A binder that lies against a β-sheet has to cover exposed nonpolar side chains while accommodating the charged ones among them. Here a nanobody faces that problem on a DUF4440 domain-containing protein from Sphingomonadaceae. All structures and binding effects are computed predictions, with no experimental measurement behind them.

Target sequence: MSEQDVREIVARLETVRMDALLRGDVATLDDITSDRYIHIESTGRRRSKAEFLDGLARAEFRFESFDIEENRIIARPEFAYAVGSYRNRIRTREGLNPVKHARHVRIYEKENGVWRNVFHQATESTT

Starting nanobody: DVQLVESGGGSVQAGGSLRLSCAASGRTFTPIIMAWFRQAPGKEREFVVAIILFLGSTSYADSVKGRFTISVDNAKDTVYLQMNSLKPEDTAVYYCAALVLTKDGLLFYGYWGLGTQVTVSS

Co-folded model of the target and the binder:
Amino acid sequence: MSEQDVREIVARLETVRMDALLRGDVATLDDITSDRYIHIESTGRRRSKAEFLDGLARAEFRFESFDIEENRIIARPEFAYAVGSYRNRIRTREGLNPVKHARHVRIYEKENGVWRNVFHQATESTT
Amino acid sequence: DVQLVESGGGSVQAGGSLRLSCAASGRTFTPIIMAWFRQAPGKEREFVVAIILFLGSTSYADSVKGRFTISVDNAKDTVYLQMNSLKPEDTAVYYCAALVLTKDGLLFYGYWGLGTQVTVSS
Repeated sequence: MSEQDVREIVARLETVRMDALLRGDVATLDDITSDRYIHIESTGRRRSKAEFLDGLARAEFRFESFDIEENRIIARPEFAYAVGSYRNRIRTREGLNPVKHARHVRIYEKENGVWRNVFHQATESTT
Repeated sequence: DVQLVESGGGSVQAGGSLRLSCAASGRTFTPIIMAWFRQAPGKEREFVVAIILFLGSTSYADSVKGRFTISVDNAKDTVYLQMNSLKPEDTAVYYCAALVLTKDGLLFYGYWGLGTQVTVSS
């Protein structure tokens, strides 16, 4: 599998992930996310796959908008990563939060022939 | 500031072993990926190996797979490259690099060491 083939797979998974987050599609997120998943929010909070999906499934938060501004994908033999920035707005029980502008790294790893998201970290940007 | 310092290079005969070290100073960042690259005279820099620090997952270039092993000592903020069964084509300057995410957006291997020379003779 060429590096370009991997970049195309990961780019599609990035779109699938974004769309699933916007729809609250927990089943799709479960399918594309590794059981080894580590999620580090822009606030520094760490969540497992289960913790992240449970929060979404219980509607503790919903994504009102999610726009990826920059997303560069680097392929390696056994893993790949997407690096860039995004803007989103999240609705909670307390209302609609301000636009969050952040930079991100997501990592995908090939598990038994299938690419899955294994890592997400974001840092809130001041720009 | 963060600085990466490679050490452990030297000269060895084919079939020999060397262990490279990459020490990081400064605790203002947490790397996501640590990697080794190498560059032989007159050639482009090439990828050797990377490790995802939070997961321990590794990815090796085909040319070194089975001969080289990356490891991490988190207590010392040090990454090692054990190089076994060395060949003359492994002769190069070896660089370590870190992928770091900061609020200022530094992304791709934003920190590099100065390199350490490895020479493998027949």

Numbering is sequential along each chain and follows no antibody scheme. Each step alters the baseline, the best nanobody so far.

## Step 1

p.Leu55Pro and p.Tyr109Lys are made together. In CDR2, Leu55 packs against target Ile38 and Val118, and its backbone hydrogen-bonds to target Arg36; in CDR3, Tyr109 hydrogen-bonds to target Tyr81. With both in place, predicted binding is far weaker than for the baseline, which stays. No reliable pose emerges. Proline may distort CDR2, but the changes cannot be separated.

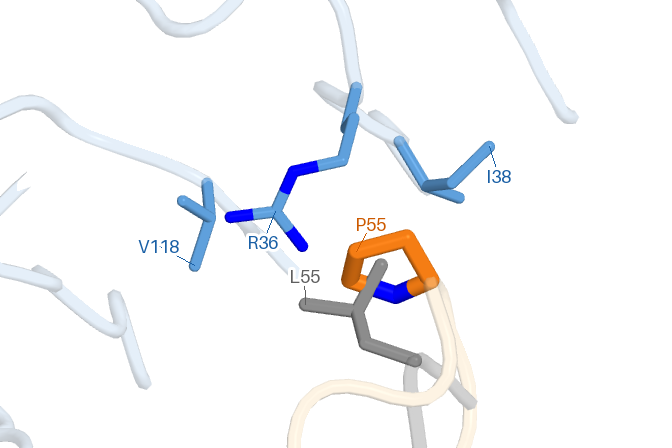
p.Leu55Pro near target Arg36, Ile38 and Val118, with the old side chain gray, the new one orange and target residues blue. The close-ups each come from a single predicted structure, whose polar contacts are dashed; the text counts only contacts that most of the models share.

## Step 2

p.Ser59His replaces a CDR2 serine that hydrogen-bonds to target Glu78 and touches Phe79. The computed effect is favorable, and this becomes the baseline. His59 packs against both residues and hydrogen-bonds to target Glu109, although binder Lys65 loses its salt bridge to Glu78. An imidazole, able to donate hydrogen bonds and take up a proton, may particularly suit this acidic patch.

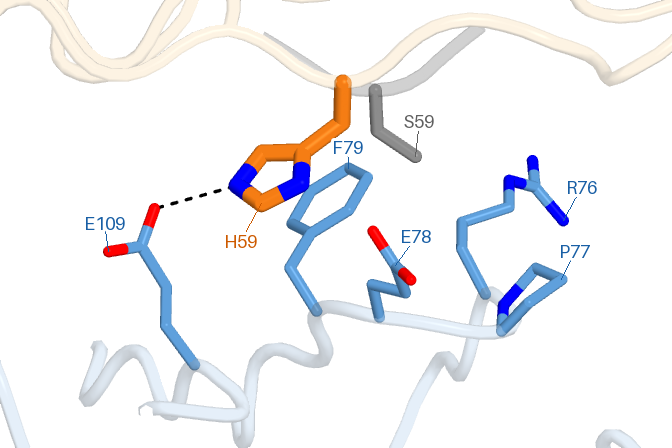
p.Ser59His with target Glu78, Phe79 and Glu109.

## Step 3

p.Phe54Val shrinks a CDR2 residue resting on target Ile40 and Phe119. Where this change is made, predicted affinity is roughly preserved, and the baseline stays. Val54 keeps Phe119 and trades Ile40 for Ile38, suggesting that this nonpolar patch does not require a ring.

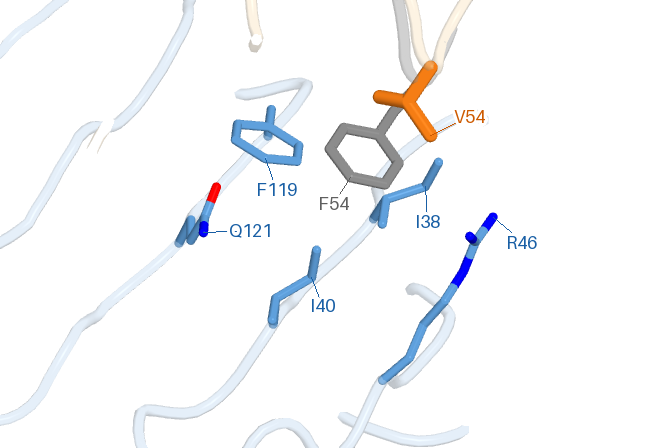
p.Phe54Val with target Ile38, Ile40 and Phe119.

## Step 4

p.Asp104Asn neutralizes a CDR3 residue that only grazes target Arg103. With it in place, modelled binding is about the same, so Asp104 is retained. Asparagine is equally peripheral, and the charge apparently matters little.

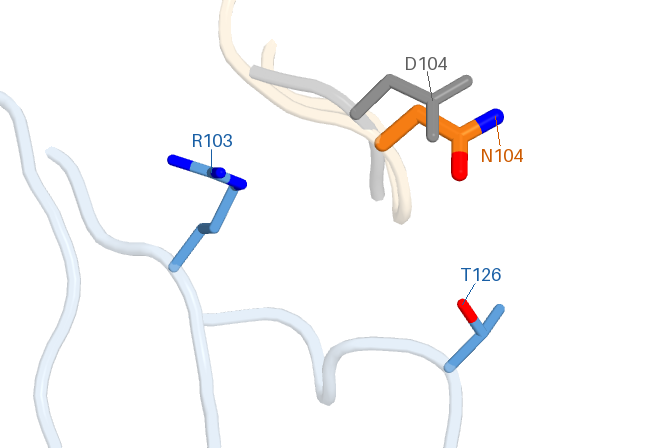
p.Asp104Asn near target Arg103 and Thr126.

## Step 5

p.Leu101His alters a CDR3 leucine lying across target Arg103, His104, Val105, Gln121, Ala122 and Thr123. The predicted effect is unfavorable, and leucine stays. His101 hydrogen-bonds to Thr123 but otherwise reaches only Gln121. The bond probably fails to repay the lost packing.

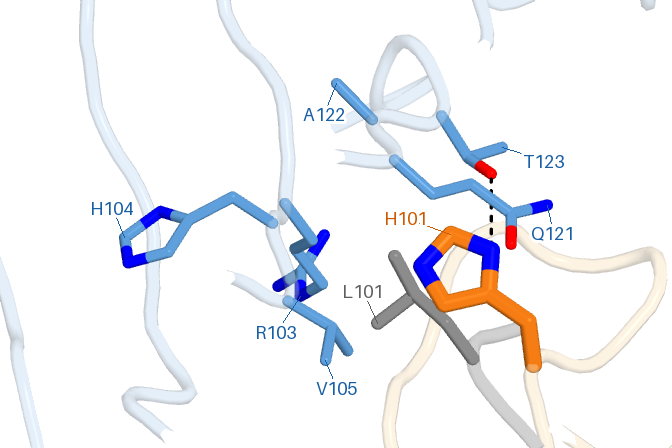
p.Leu101His with target Val105, Gln121 and Thr123.

## Step 6

p.His59Ser removes the histidine bonded to target Glu109, while p.Lys103Glu reverses the charge of a CDR3 residue touching target Thr126. Computed affinity slips, and neither is kept. Ser59 bonds to target Glu78 again, and Glu103 only brushes target Thr123. The loss agrees with step 2, leaving the glutamate's share unknown.

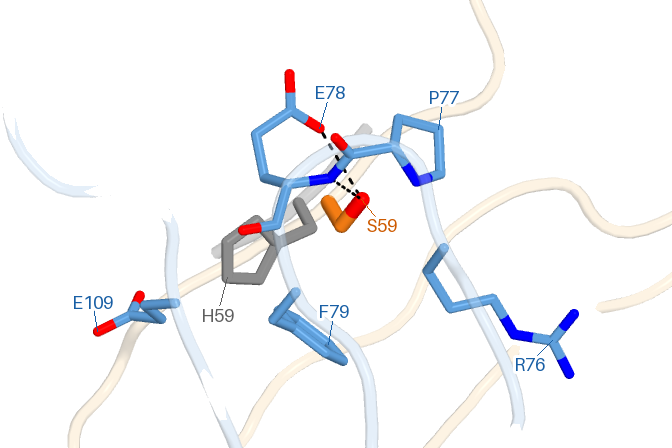
p.His59Ser with target Glu78, Phe79 and Glu109.

## Step 7

p.His59Tyr puts a larger ring where histidine contacts target Glu78, Phe79 and Glu109. Predicted binding is weaker than for the baseline, which stays. Tyr59 keeps the same partners, including the Glu109 hydrogen bond, so contacts alone do not explain the preference for histidine.

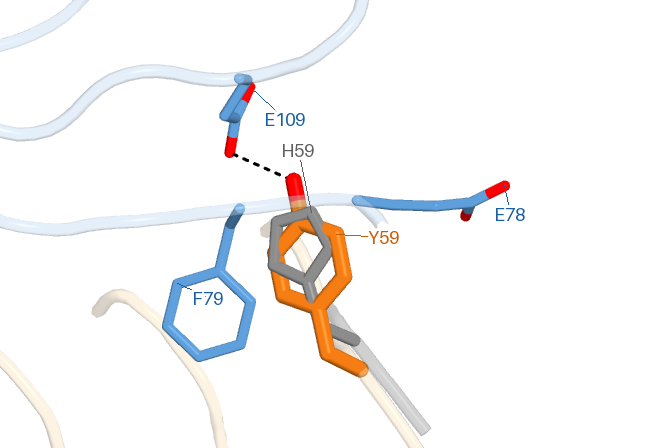
p.His59Tyr with target Glu78, Phe79 and Glu109.

## Step 8

p.Leu106Arg replaces a CDR3 leucine packed against target Val83. The modelled effect is favorable, and the change joins the baseline. Arg106 makes only glancing contact with target Arg103, while binder Leu107 takes over Val83. The benefit may come from a rearranged loop.

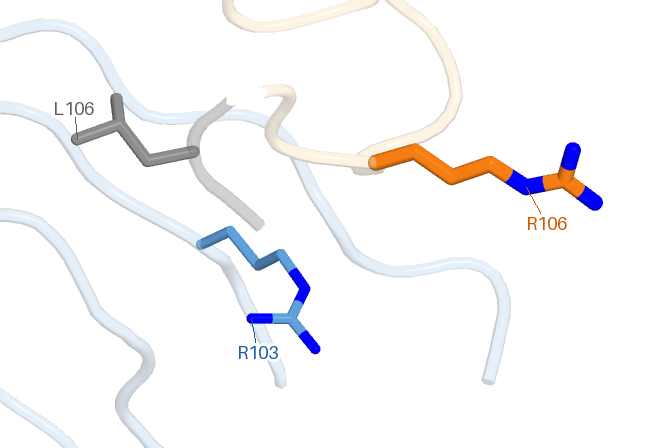
p.Leu106Arg near target Arg103, with the old binder laid onto the new pose.

## Step 9

p.Pro31Arg alters a CDR1 proline with no persistent target contact. Predicted affinity falls steeply, and proline stays. Arg31 finds no steady partner either, but binder Leu101 loses target Val105 and Ala122. Proline may hold a loop shape that supports CDR3.

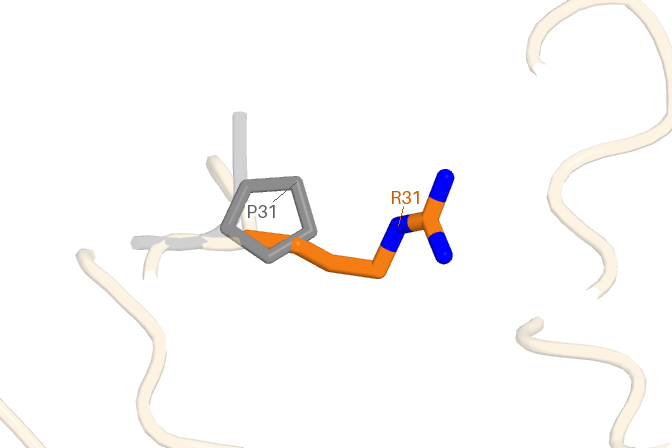
p.Pro31Arg, with no target residue close enough to draw.

## Step 10

p.Ile32Val shortens a CDR1 residue packed on target Val105 and Phe119, and p.Phe54Arg replaces the ring on target Ile40 and Phe119. With both in place, computed binding is far weaker, and the baseline stays. The pose shifts: Val32 grazes target Thr15, and Arg54 lies against the like-charged target Arg12. Lost nonpolar packing and repulsion are plausible causes, though neither change is isolated.

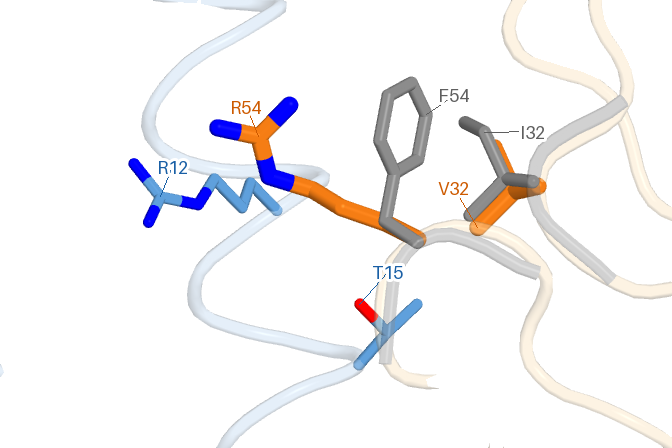
p.Phe54Arg and p.Ile32Val near target Arg12 and Thr15, with the old binder laid onto the new pose.

## Step 11

p.Ile52Val and p.Ser57Tyr both fall in CDR2, where Ile52 packs on target Ile107 and Glu109 and Ser57 hydrogen-bonds to that glutamate. The predicted effect is strongly unfavorable, and both are discarded. The model yields no dependable pose. Tyrosine may crowd the site, or valine may underfill it.

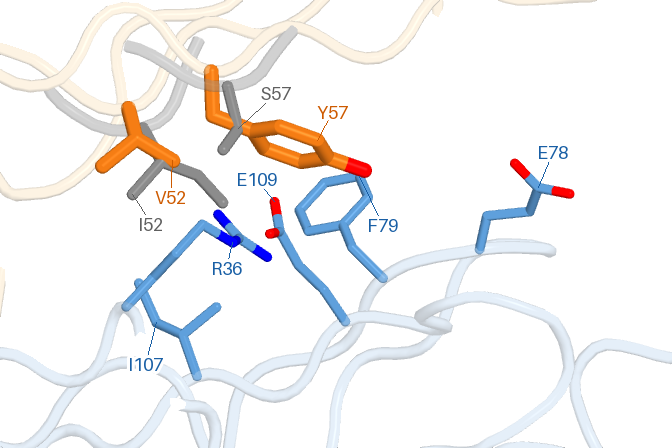
p.Ser57Tyr and p.Ile52Val near target Arg36, Ile107 and Glu109, with the variant laid onto the earlier pose.

## Step 12

p.Ile32Tyr enlarges the CDR1 residue on target Val105 and Phe119. Modelled affinity drops sharply, and isoleucine stays. Tyr32 keeps both contacts and hydrogen-bonds to target Gln121, but binder Leu101 loses target Gln121 and Ala122, and binder Ile33 loses target Ile107. The ring probably displaces its neighbors.

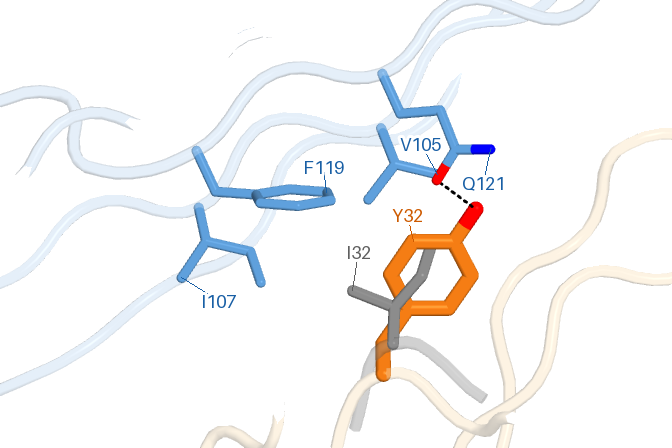
p.Ile32Tyr with target Val105, Phe119 and Gln121.

## Step 13

p.Ser57Asn lengthens the residue bonded to target Glu109, and p.Tyr109Lys replaces a binder tyrosine that now lacks steady contact. With this pair, predicted binding is weaker, and the baseline stays. Asn57 bonds to target Arg36 as well as Glu109, while Lys109 has no lasting partner. Binder Leu55 loses target Arg36, and binder Leu101 loses target Val105 and Gln121, which may outweigh the added bond; either change could be responsible.

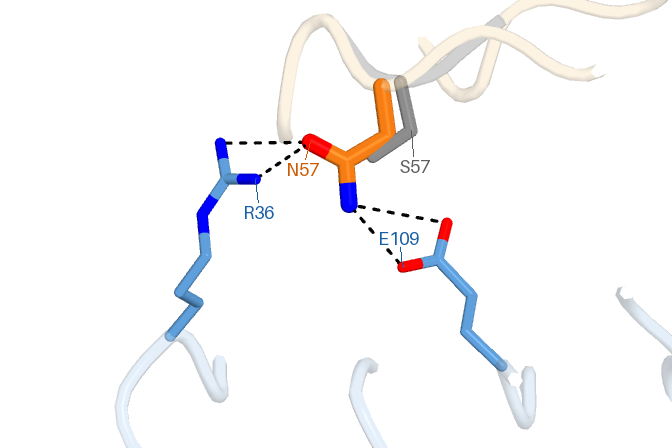
p.Ser57Asn with target Arg36 and Glu109.

## Step 14

p.Gly105Glu and p.Tyr109Arg add charges to CDR3, where the Gly105 backbone hydrogen-bonds to target Arg103 and Tyr109 has no stable partner. The computed effect is favorable, and both enter the baseline. Neither new residue contacts the target steadily. Binder Phe37, Arg106 and Leu107 gain target Arg76, Thr123 and Arg103, respectively, while binder Ile32 loses target Val105 and Phe119, and binder Leu101 also leaves Val105. The pair probably acts indirectly, by reseating CDR3.

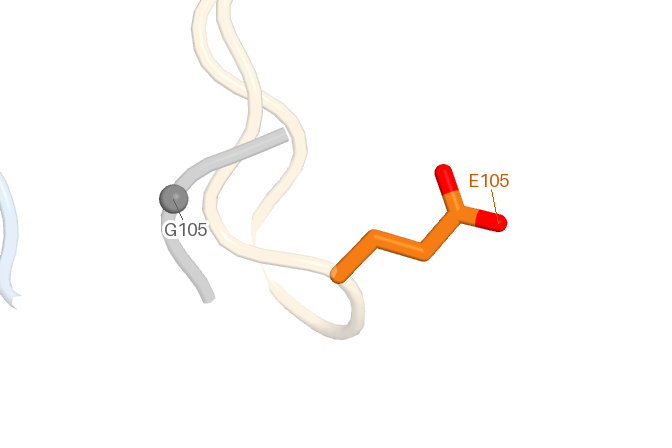
p.Gly105Glu, with the old binder laid onto the new pose and no target residue close enough to draw.

## Step 15

p.His59Ser and p.Arg106Leu restore starting residues where His59 contacts target Phe79 and Glu109, and Arg106 touches target Thr123. Predicted affinity falls substantially, and the baseline stays. The pose moves, with Ser59 returning to target Glu78 and Leu106 to target Val83, and binder Phe37 and Phe47 losing target Arg76 and Phe79, respectively. Both reversions may contribute, consistent with steps 2 and 8.

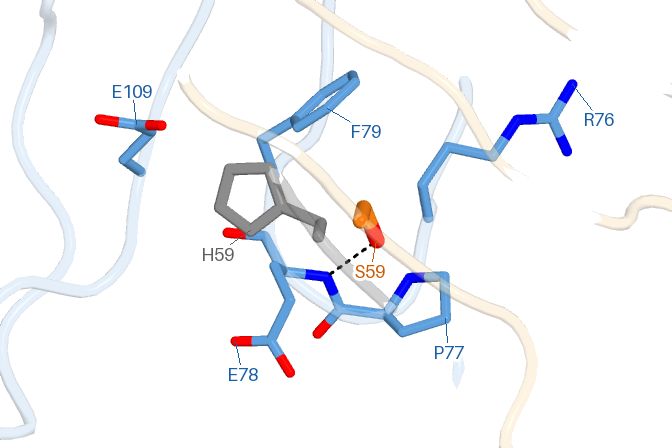
p.His59Ser with target Arg76, Glu78, Phe79 and Glu109.

## Final design and target preferences

The best design comes from step 14 and carries p.Ser59His, p.Gly105Glu, p.Leu106Arg and p.Tyr109Arg. Its interface is modelled with confidence, and its predicted binding is far stronger than that of the starting nanobody.

Final sequence: DVQLVESGGGSVQAGGSLRLSCAASGRTFTPIIMAWFRQAPGKEREFVVAIILFLGSTHYADSVKGRFTISVDNAKDTVYLQMNSLKPEDTAVYYCAALVLTKDERLFRGYWGLGTQVTVSS

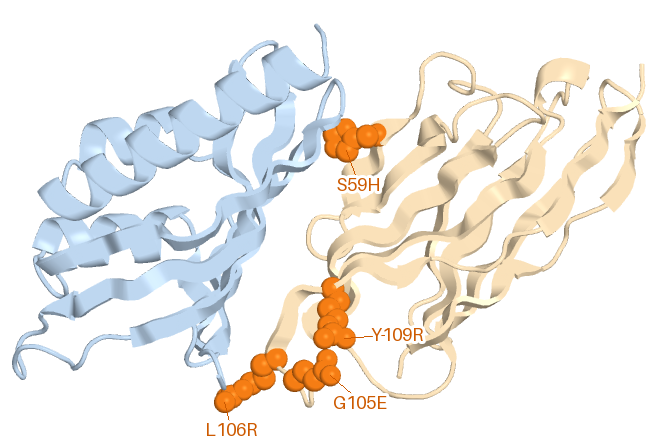
The final complex, with the target pale blue, the binder pale orange and side chains that differ from the start as orange spheres.

The predictions favor nonpolar coverage of the target's strands. Binder Ile33, Ile52 and Leu99 cover target Tyr81 and Ile107; binder Phe37, Phe47 and Ala50 meet target Arg76 and Phe79; and binder Phe54 and Leu55 cover target Ile38, Ile40, Val118 and Phe119, with valine tolerated at 54. Target Glu109 takes hydrogen bonds from binder Ser57 and His59, and histidine is preferred there to serine or tyrosine.

In CDR3, binder Leu101, Leu107 and Phe108 pack along the surface from target Arg103 to Thr123. Arginine is favored over leucine at binder position 106, and binder Glu105 and Arg109 are supported only as a pair.

The predictions disfavor arginine in place of binder Pro31, and tyrosine at 32 or histidine at 101, where a new hydrogen bond comes at the expense of packing. Binder Pro55, Arg54 and Tyr57 also warrant caution, although each appears only alongside another change.